# Refining a minibinder against a bacterial histidine phosphatase family protein

The starting design was a 66-residue helical minibinder set against a bacterial histidine phosphatase family protein. All structures and outcomes here were computed, not measured.

Target: MKRELLILRHGKSDWSKPVDDFHRPLKKRGRKNAAQIGAWMNVQGIIPDIVLSSPAVRAAETARLAAEAMHFSGENIVKEKALYEAGRNELLQIVQSLPKTAGRVLLVGHNTGIDDFVLFLSEGNVAVPPDGKLMPTAALARFTISGAWGKLAPKRAKLIEIIRPRLLAKESIS

Starting binder: DELFAIILAMLEKGFSRAEVKRELYLMNGSIPRNFYKVYKKAYIQYLKDNGEELTEEAYEELREDR

On the binder's second helix, Ala18 hydrogen-bonded to target Gly132, Lys21 paired with target Asp115, and Tyr25 lay against target Leu119 and Phe120. Binder Ile31 and Tyr36 met target Thr112. The binder's tail, ending in Asp65 and Arg66, reached the target's Arg9, His10, Arg24 and Arg58.

## Variant 1

Histidine went in place of Lys21, tyrosine in place of Arg22 and histidine in place of Ser30. Lys21 had formed a salt bridge with target Asp115; the others only grazed the target. Introducing them was predicted to lower binding. No reliable pose emerged to show which was responsible.

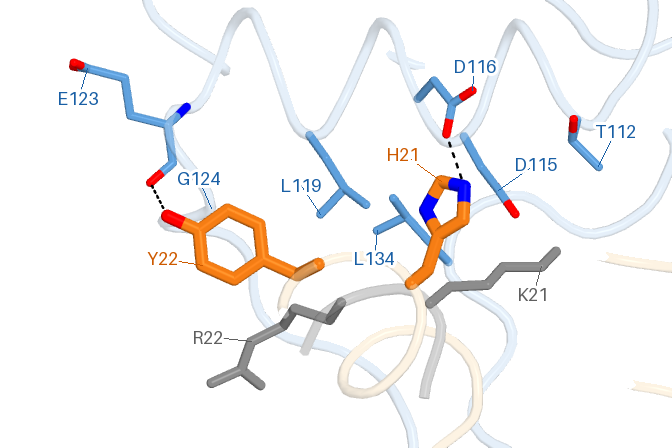
Replacements at binder positions 21 and 22 near target Asp115 and Leu119, with old side chains gray, new ones orange and target residues blue. Each close-up shows one of several predicted models, with close polar atoms joined by dashes; the text follows the consensus of the predictions, so the two can differ.

## Variant 2

This variant had tyrosine in place of Ser16 and arginine in place of both Glu19 and Ile31. Ser16 had brushed target Val128, Glu19 rested against it, and Ile31 nestled among target Thr112, Asp115, Asp116 and Leu119. The model estimated diminished binding and could not place the binder confidently. Arginine may have fitted poorly at 31, despite the nearby acids.

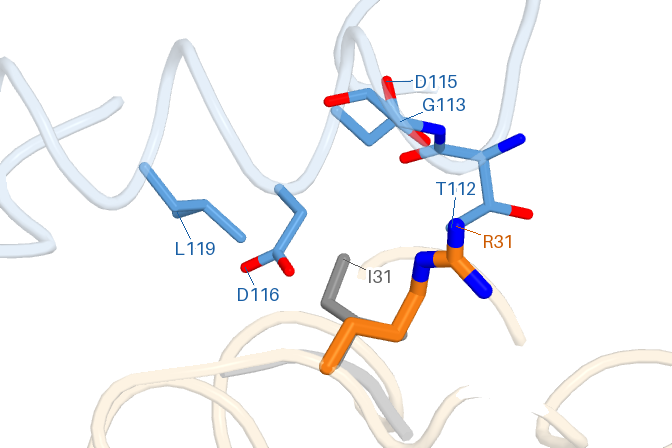
Arginine in place of Ile31, overlaid on the earlier pose near target Thr112, Asp116 and Leu119.

## Variant 3

Leucine went in place of both Tyr36, which touched target Thr112, and Asp65, which bonded to target Ser13 and Arg24. With these in place, the binder was expected to bind worse. Its pose was uncertain, but leucine cannot make aspartate's side-chain bonds, a plausible cost.

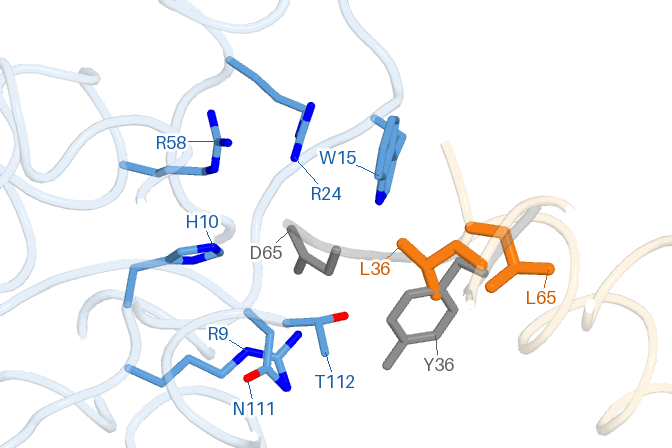
Leucines in place of Tyr36 and Asp65, overlaid on the earlier pose near target Arg24 and Thr112.

## Variant 4

Asparagine went in place of Ser16 and glutamine in place of Arg22, both previously in marginal contact with the target. The prediction was a gain for binding, making this the current lead.

Asn16 settled against target Gly132, and Gln22 hydrogen-bonded to the backbone of target Gly124 and Val126. Amides suit exposed loop backbone, which may have outweighed lost salt bridges to target Glu90 and Asp21.

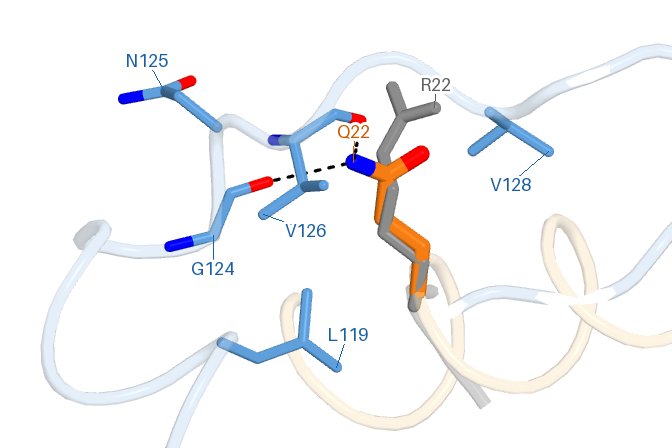
Glutamine in place of Arg22 beside target Gly124 and Val126.

## Variant 5

Next came proline in place of Glu61, which paired with target Lys12 and Lys133, and threonine in place of Arg63, which leaned on target Trp15. Predicted affinity decreased sharply, with no dependable pose. Proline may have disrupted the binder's fourth helix, though neither replacement was tested alone.

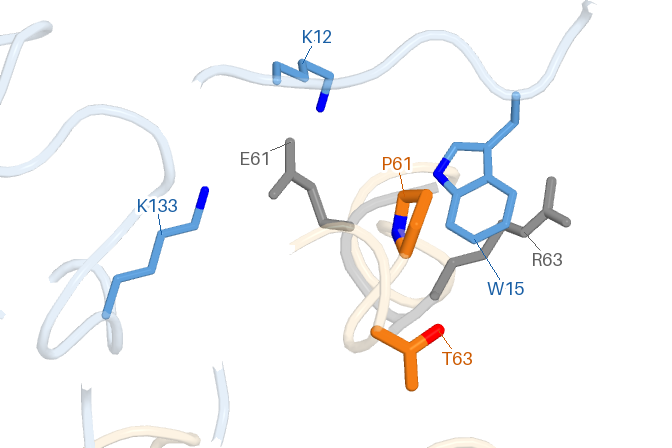
Proline in place of Glu61 and threonine in place of Arg63, overlaid on the earlier pose near target Lys12, Trp15 and Lys133.

## Variant 6

The sole replacement was histidine in place of Asp65, the partner of target Ser13 and Arg24. In the model, it hurt binding badly and left the pose unresolved. As with leucine, the likely problem was losing a small, negative side chain beside a target arginine.

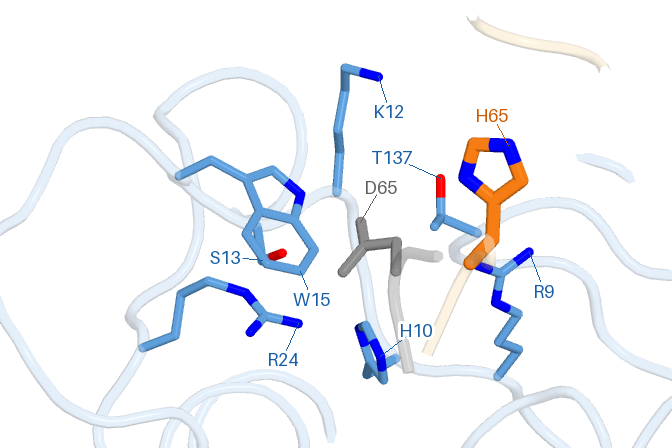
Histidine in place of Asp65 near target Arg9, Ser13 and Arg24.

## Variant 7

Valine went in place of Glu64 and lysine in place of Arg66. Glu64 had skimmed target Trp15 and Arg24; Arg66 paired with target Glu85 while its backbone bonded to target His10, Arg24, Arg58 and His110. Introducing both was predicted to lower binding greatly. Without a trustworthy pose the cause stayed unclear, but keeping a positive charge at 66 was not enough.

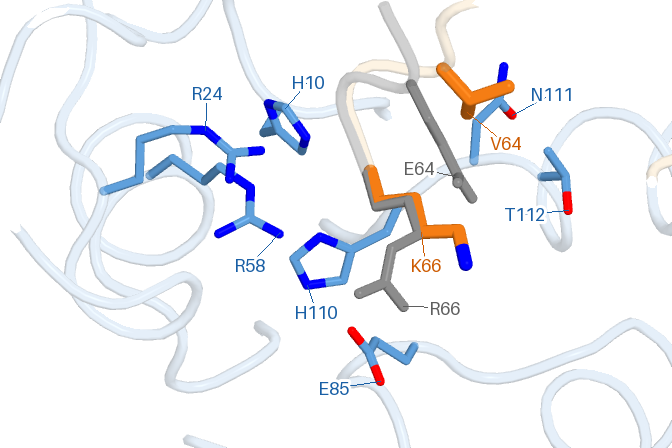
Valine in place of Glu64 and lysine in place of Arg66 near target Arg24, Arg58 and Glu85.

## Variant 8

This variant carried glutamine in place of Arg17, which grazed target Gly132 and Lys133, and tyrosine in place of Glu61, the partner of target Lys12 and Lys133. The model estimated stronger binding, and both joined the current lead.

Tyr61 lay against target Lys133, binder Asp65 gained contact with target Trp15, and Gln17 stayed peripheral. An aromatic ring can cover lysine's hydrocarbon stem, perhaps compensating for the lost salt bridges.

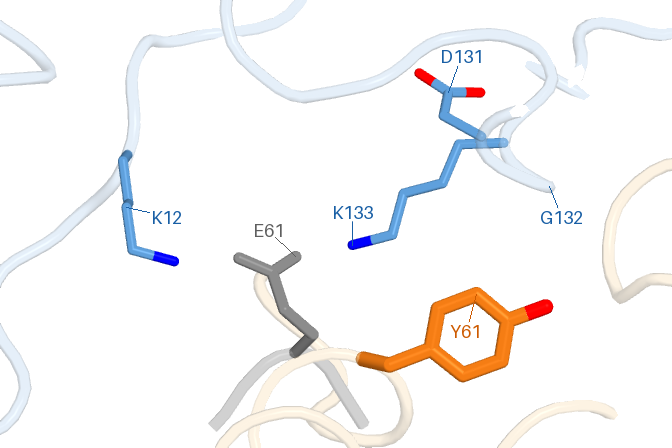
Tyrosine in place of Glu61 near target Lys12 and Lys133.

## Variant 9

Valine went in place of Ile31, which contacted target Thr112, Asp115, Asp116 and Leu119. This binder was expected to bind worse.

Val31 scarcely reached target Asp116 and Leu119, and binder Gly29 lost its hydrogen bond to target Arg88. The shorter side chain probably loosened the loop's fit, despite new contacts from binder Lys21, Tyr25 and Tyr36.

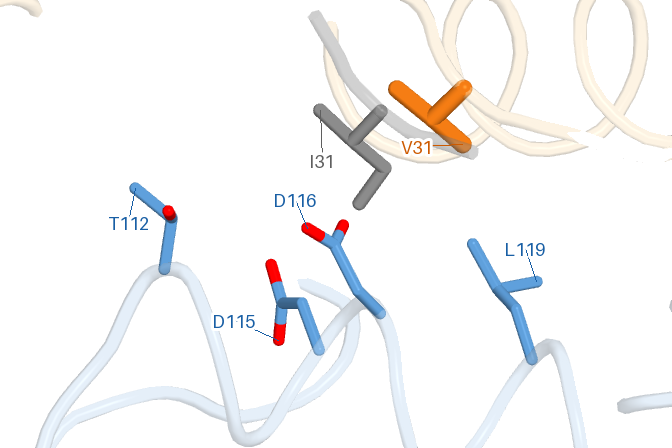
Valine in place of Ile31 near target Asp116 and Leu119.

## Variant 10

Alanine went in place of Lys21, and valine in place of both Ile31 and Arg66. Lys21 had paired with target Asp115, Ile31 sat on the same target helix, and Arg66's backbone bonded to target His10, Arg24 and Arg58. The prediction was a gain for binding, so all three entered the current lead.

Ala21 hardly touched the target, while Val31 this time held target Thr112 and Asp116. Val66 kept backbone bonds to target His10 and Arg58 and, like binder Tyr36, gained contact with target Asn111. Removing positive charge near the target's arginines may have helped, but no variant isolated that. Since Val31 alone had fared worse, its companions apparently offset or altered its effect.

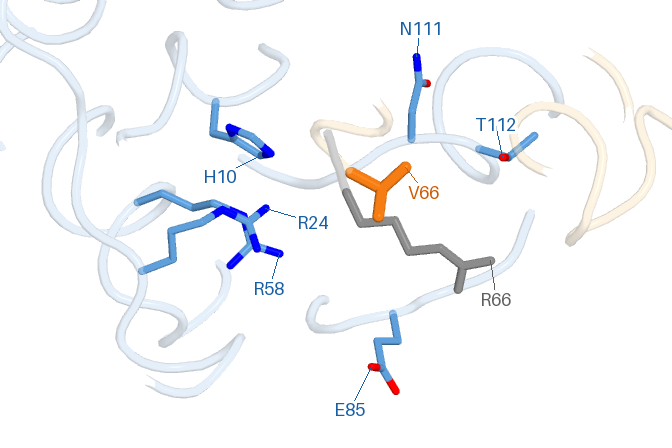
Valine in place of Arg66 near target His10, Arg58 and Asn111.

## Variant 11

Alanine went in place of Gln17, valine in place of Tyr36 and glutamine in place of Glu60. Gln17's backbone had bonded to target Gly132, Tyr36 to target Asn111 and Asp115, and Glu60 to target Lys12. Predicted affinity fell steeply, and no convincing pose remained. Losing tyrosine's reach and hydroxyl would fit the earlier leucine result, though the lost salt bridge could also matter.

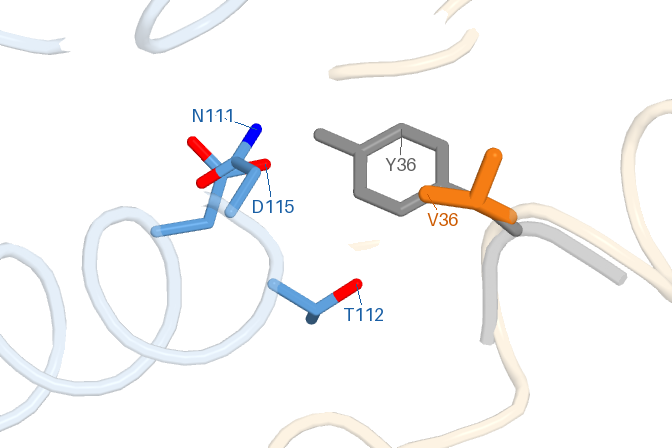
Valine in place of Tyr36 near target Asn111, Thr112 and Asp115.

## Variant 12

Isoleucine went in place of Leu62, which had no consistent target contact. It seemed to help modelled binding and joined the current lead. Ile62 made no lasting contact either, and binder Asp65 lost a backbone bond to target His10, so the contacts did not explain the gain.

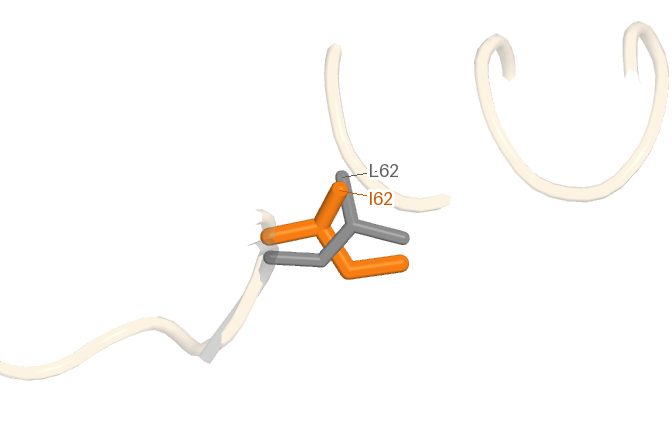
Isoleucine in place of Leu62, with no target residue close enough to draw.

## Variant 13

Glutamate went in place of Ser30, which lightly touched target Arg88 and Asp116. Introducing it was predicted to leave binding about the same, and it was not kept. Glu30 sat near the like-charged target Asp116, a repulsion that target Arg88 perhaps offset.

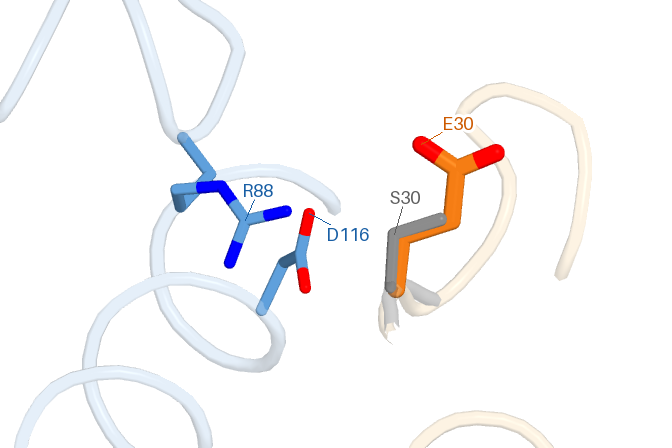
Glutamate in place of Ser30 near target Arg88 and Asp116.

## Variant 14

Methionine went in place of Leu54 and aspartate in place of Ala58; neither original steadily touched the target. The model estimated diminished binding. The new residues made no regular contacts to explain this, though aspartate, a poor helix former, might have destabilized the binder's fourth helix.

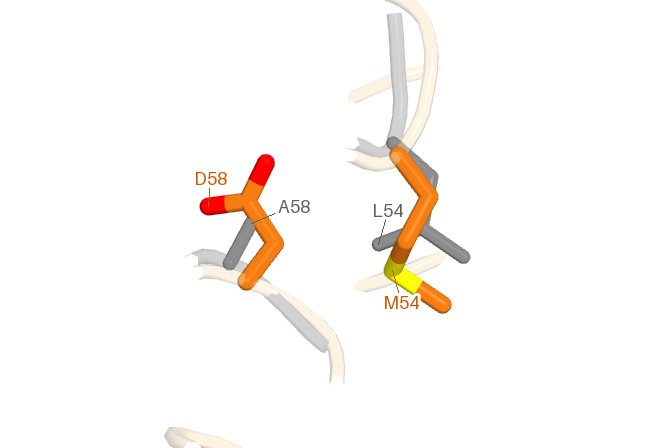
Methionine in place of Leu54 and aspartate in place of Ala58, with no target residue nearby.

## Variant 15

This variant combined glutamate in place of Ser30, alanine in place of Lys41 and proline in place of Glu64. Ser30 and Glu64 had grazed the target, and Lys41 lacked steady contact. Binding was expected to be similar, so the current lead stood. Glu30 again neared target Asp116, and the others remained peripheral, which may explain the tolerance.

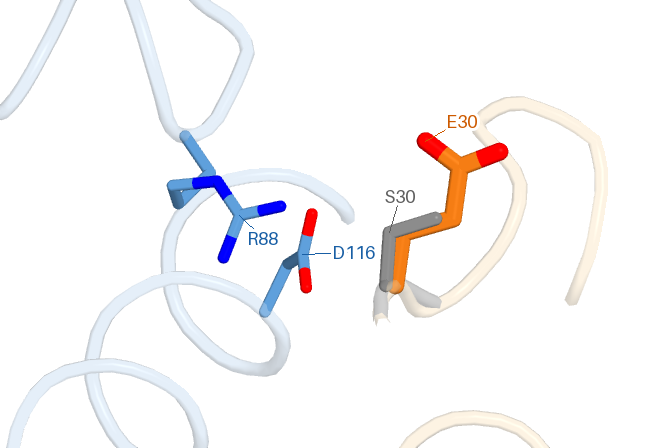
Glutamate in place of Ser30 beside target Arg88 and Asp116.

## Variant 16

Proline alone went in place of Glu64, which brushed target Trp15. It seemed binding-neutral in the model and was not retained. Pro64 made the same faint contact, suggesting that glutamate contributed little here.

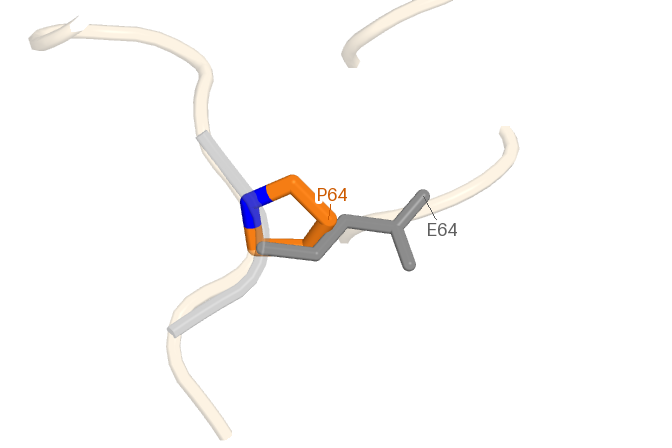
Proline in place of Glu64, with no target residue near enough to show.

## The final design

Variant 12 was the best overall, with far better predicted binding than the start. It carried Asn16, Gln17, Ala21, Gln22, Val31, Tyr61, Ile62 and Val66.

Final binder: DELFAIILAMLEKGFNQAEVAQELYLMNGSVPRNFYKVYKKAYIQYLKDNGEELTEEAYEYIREDV

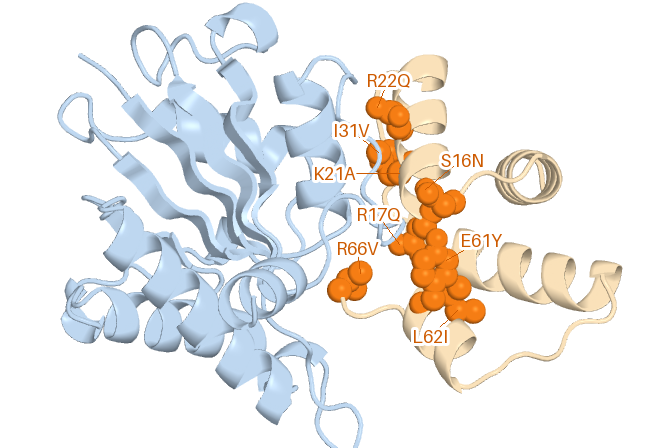
The final complex, with the target pale blue, the binder pale orange and changed side chains as orange spheres.

## What this target wants from a binder

In the binder's tail, the predictions favored aspartate at 65, facing target Ser13 and Arg24. Position 66 hydrogen-bonded through its backbone and accommodated a small, uncharged valine.

Elsewhere, the favored binder used an amide at 22 for the target's loop backbone, Ala18's backbone for target Gly132, and a branched hydrophobic residue at 31, where isoleucine beat valine in direct comparison. Tyrosines at 25, 36 and 61 met target Leu119, Asn111 and Lys133 respectively, while binder Arg33 and Glu60 supplied salt bridges.

The predictions argued most clearly against replacing Asp65. More tentatively, because these replacements came in groups, they disfavored aliphatic residues at 36, arginine at 31, lysine at 66, and helix-weakening residues at 58 or 61.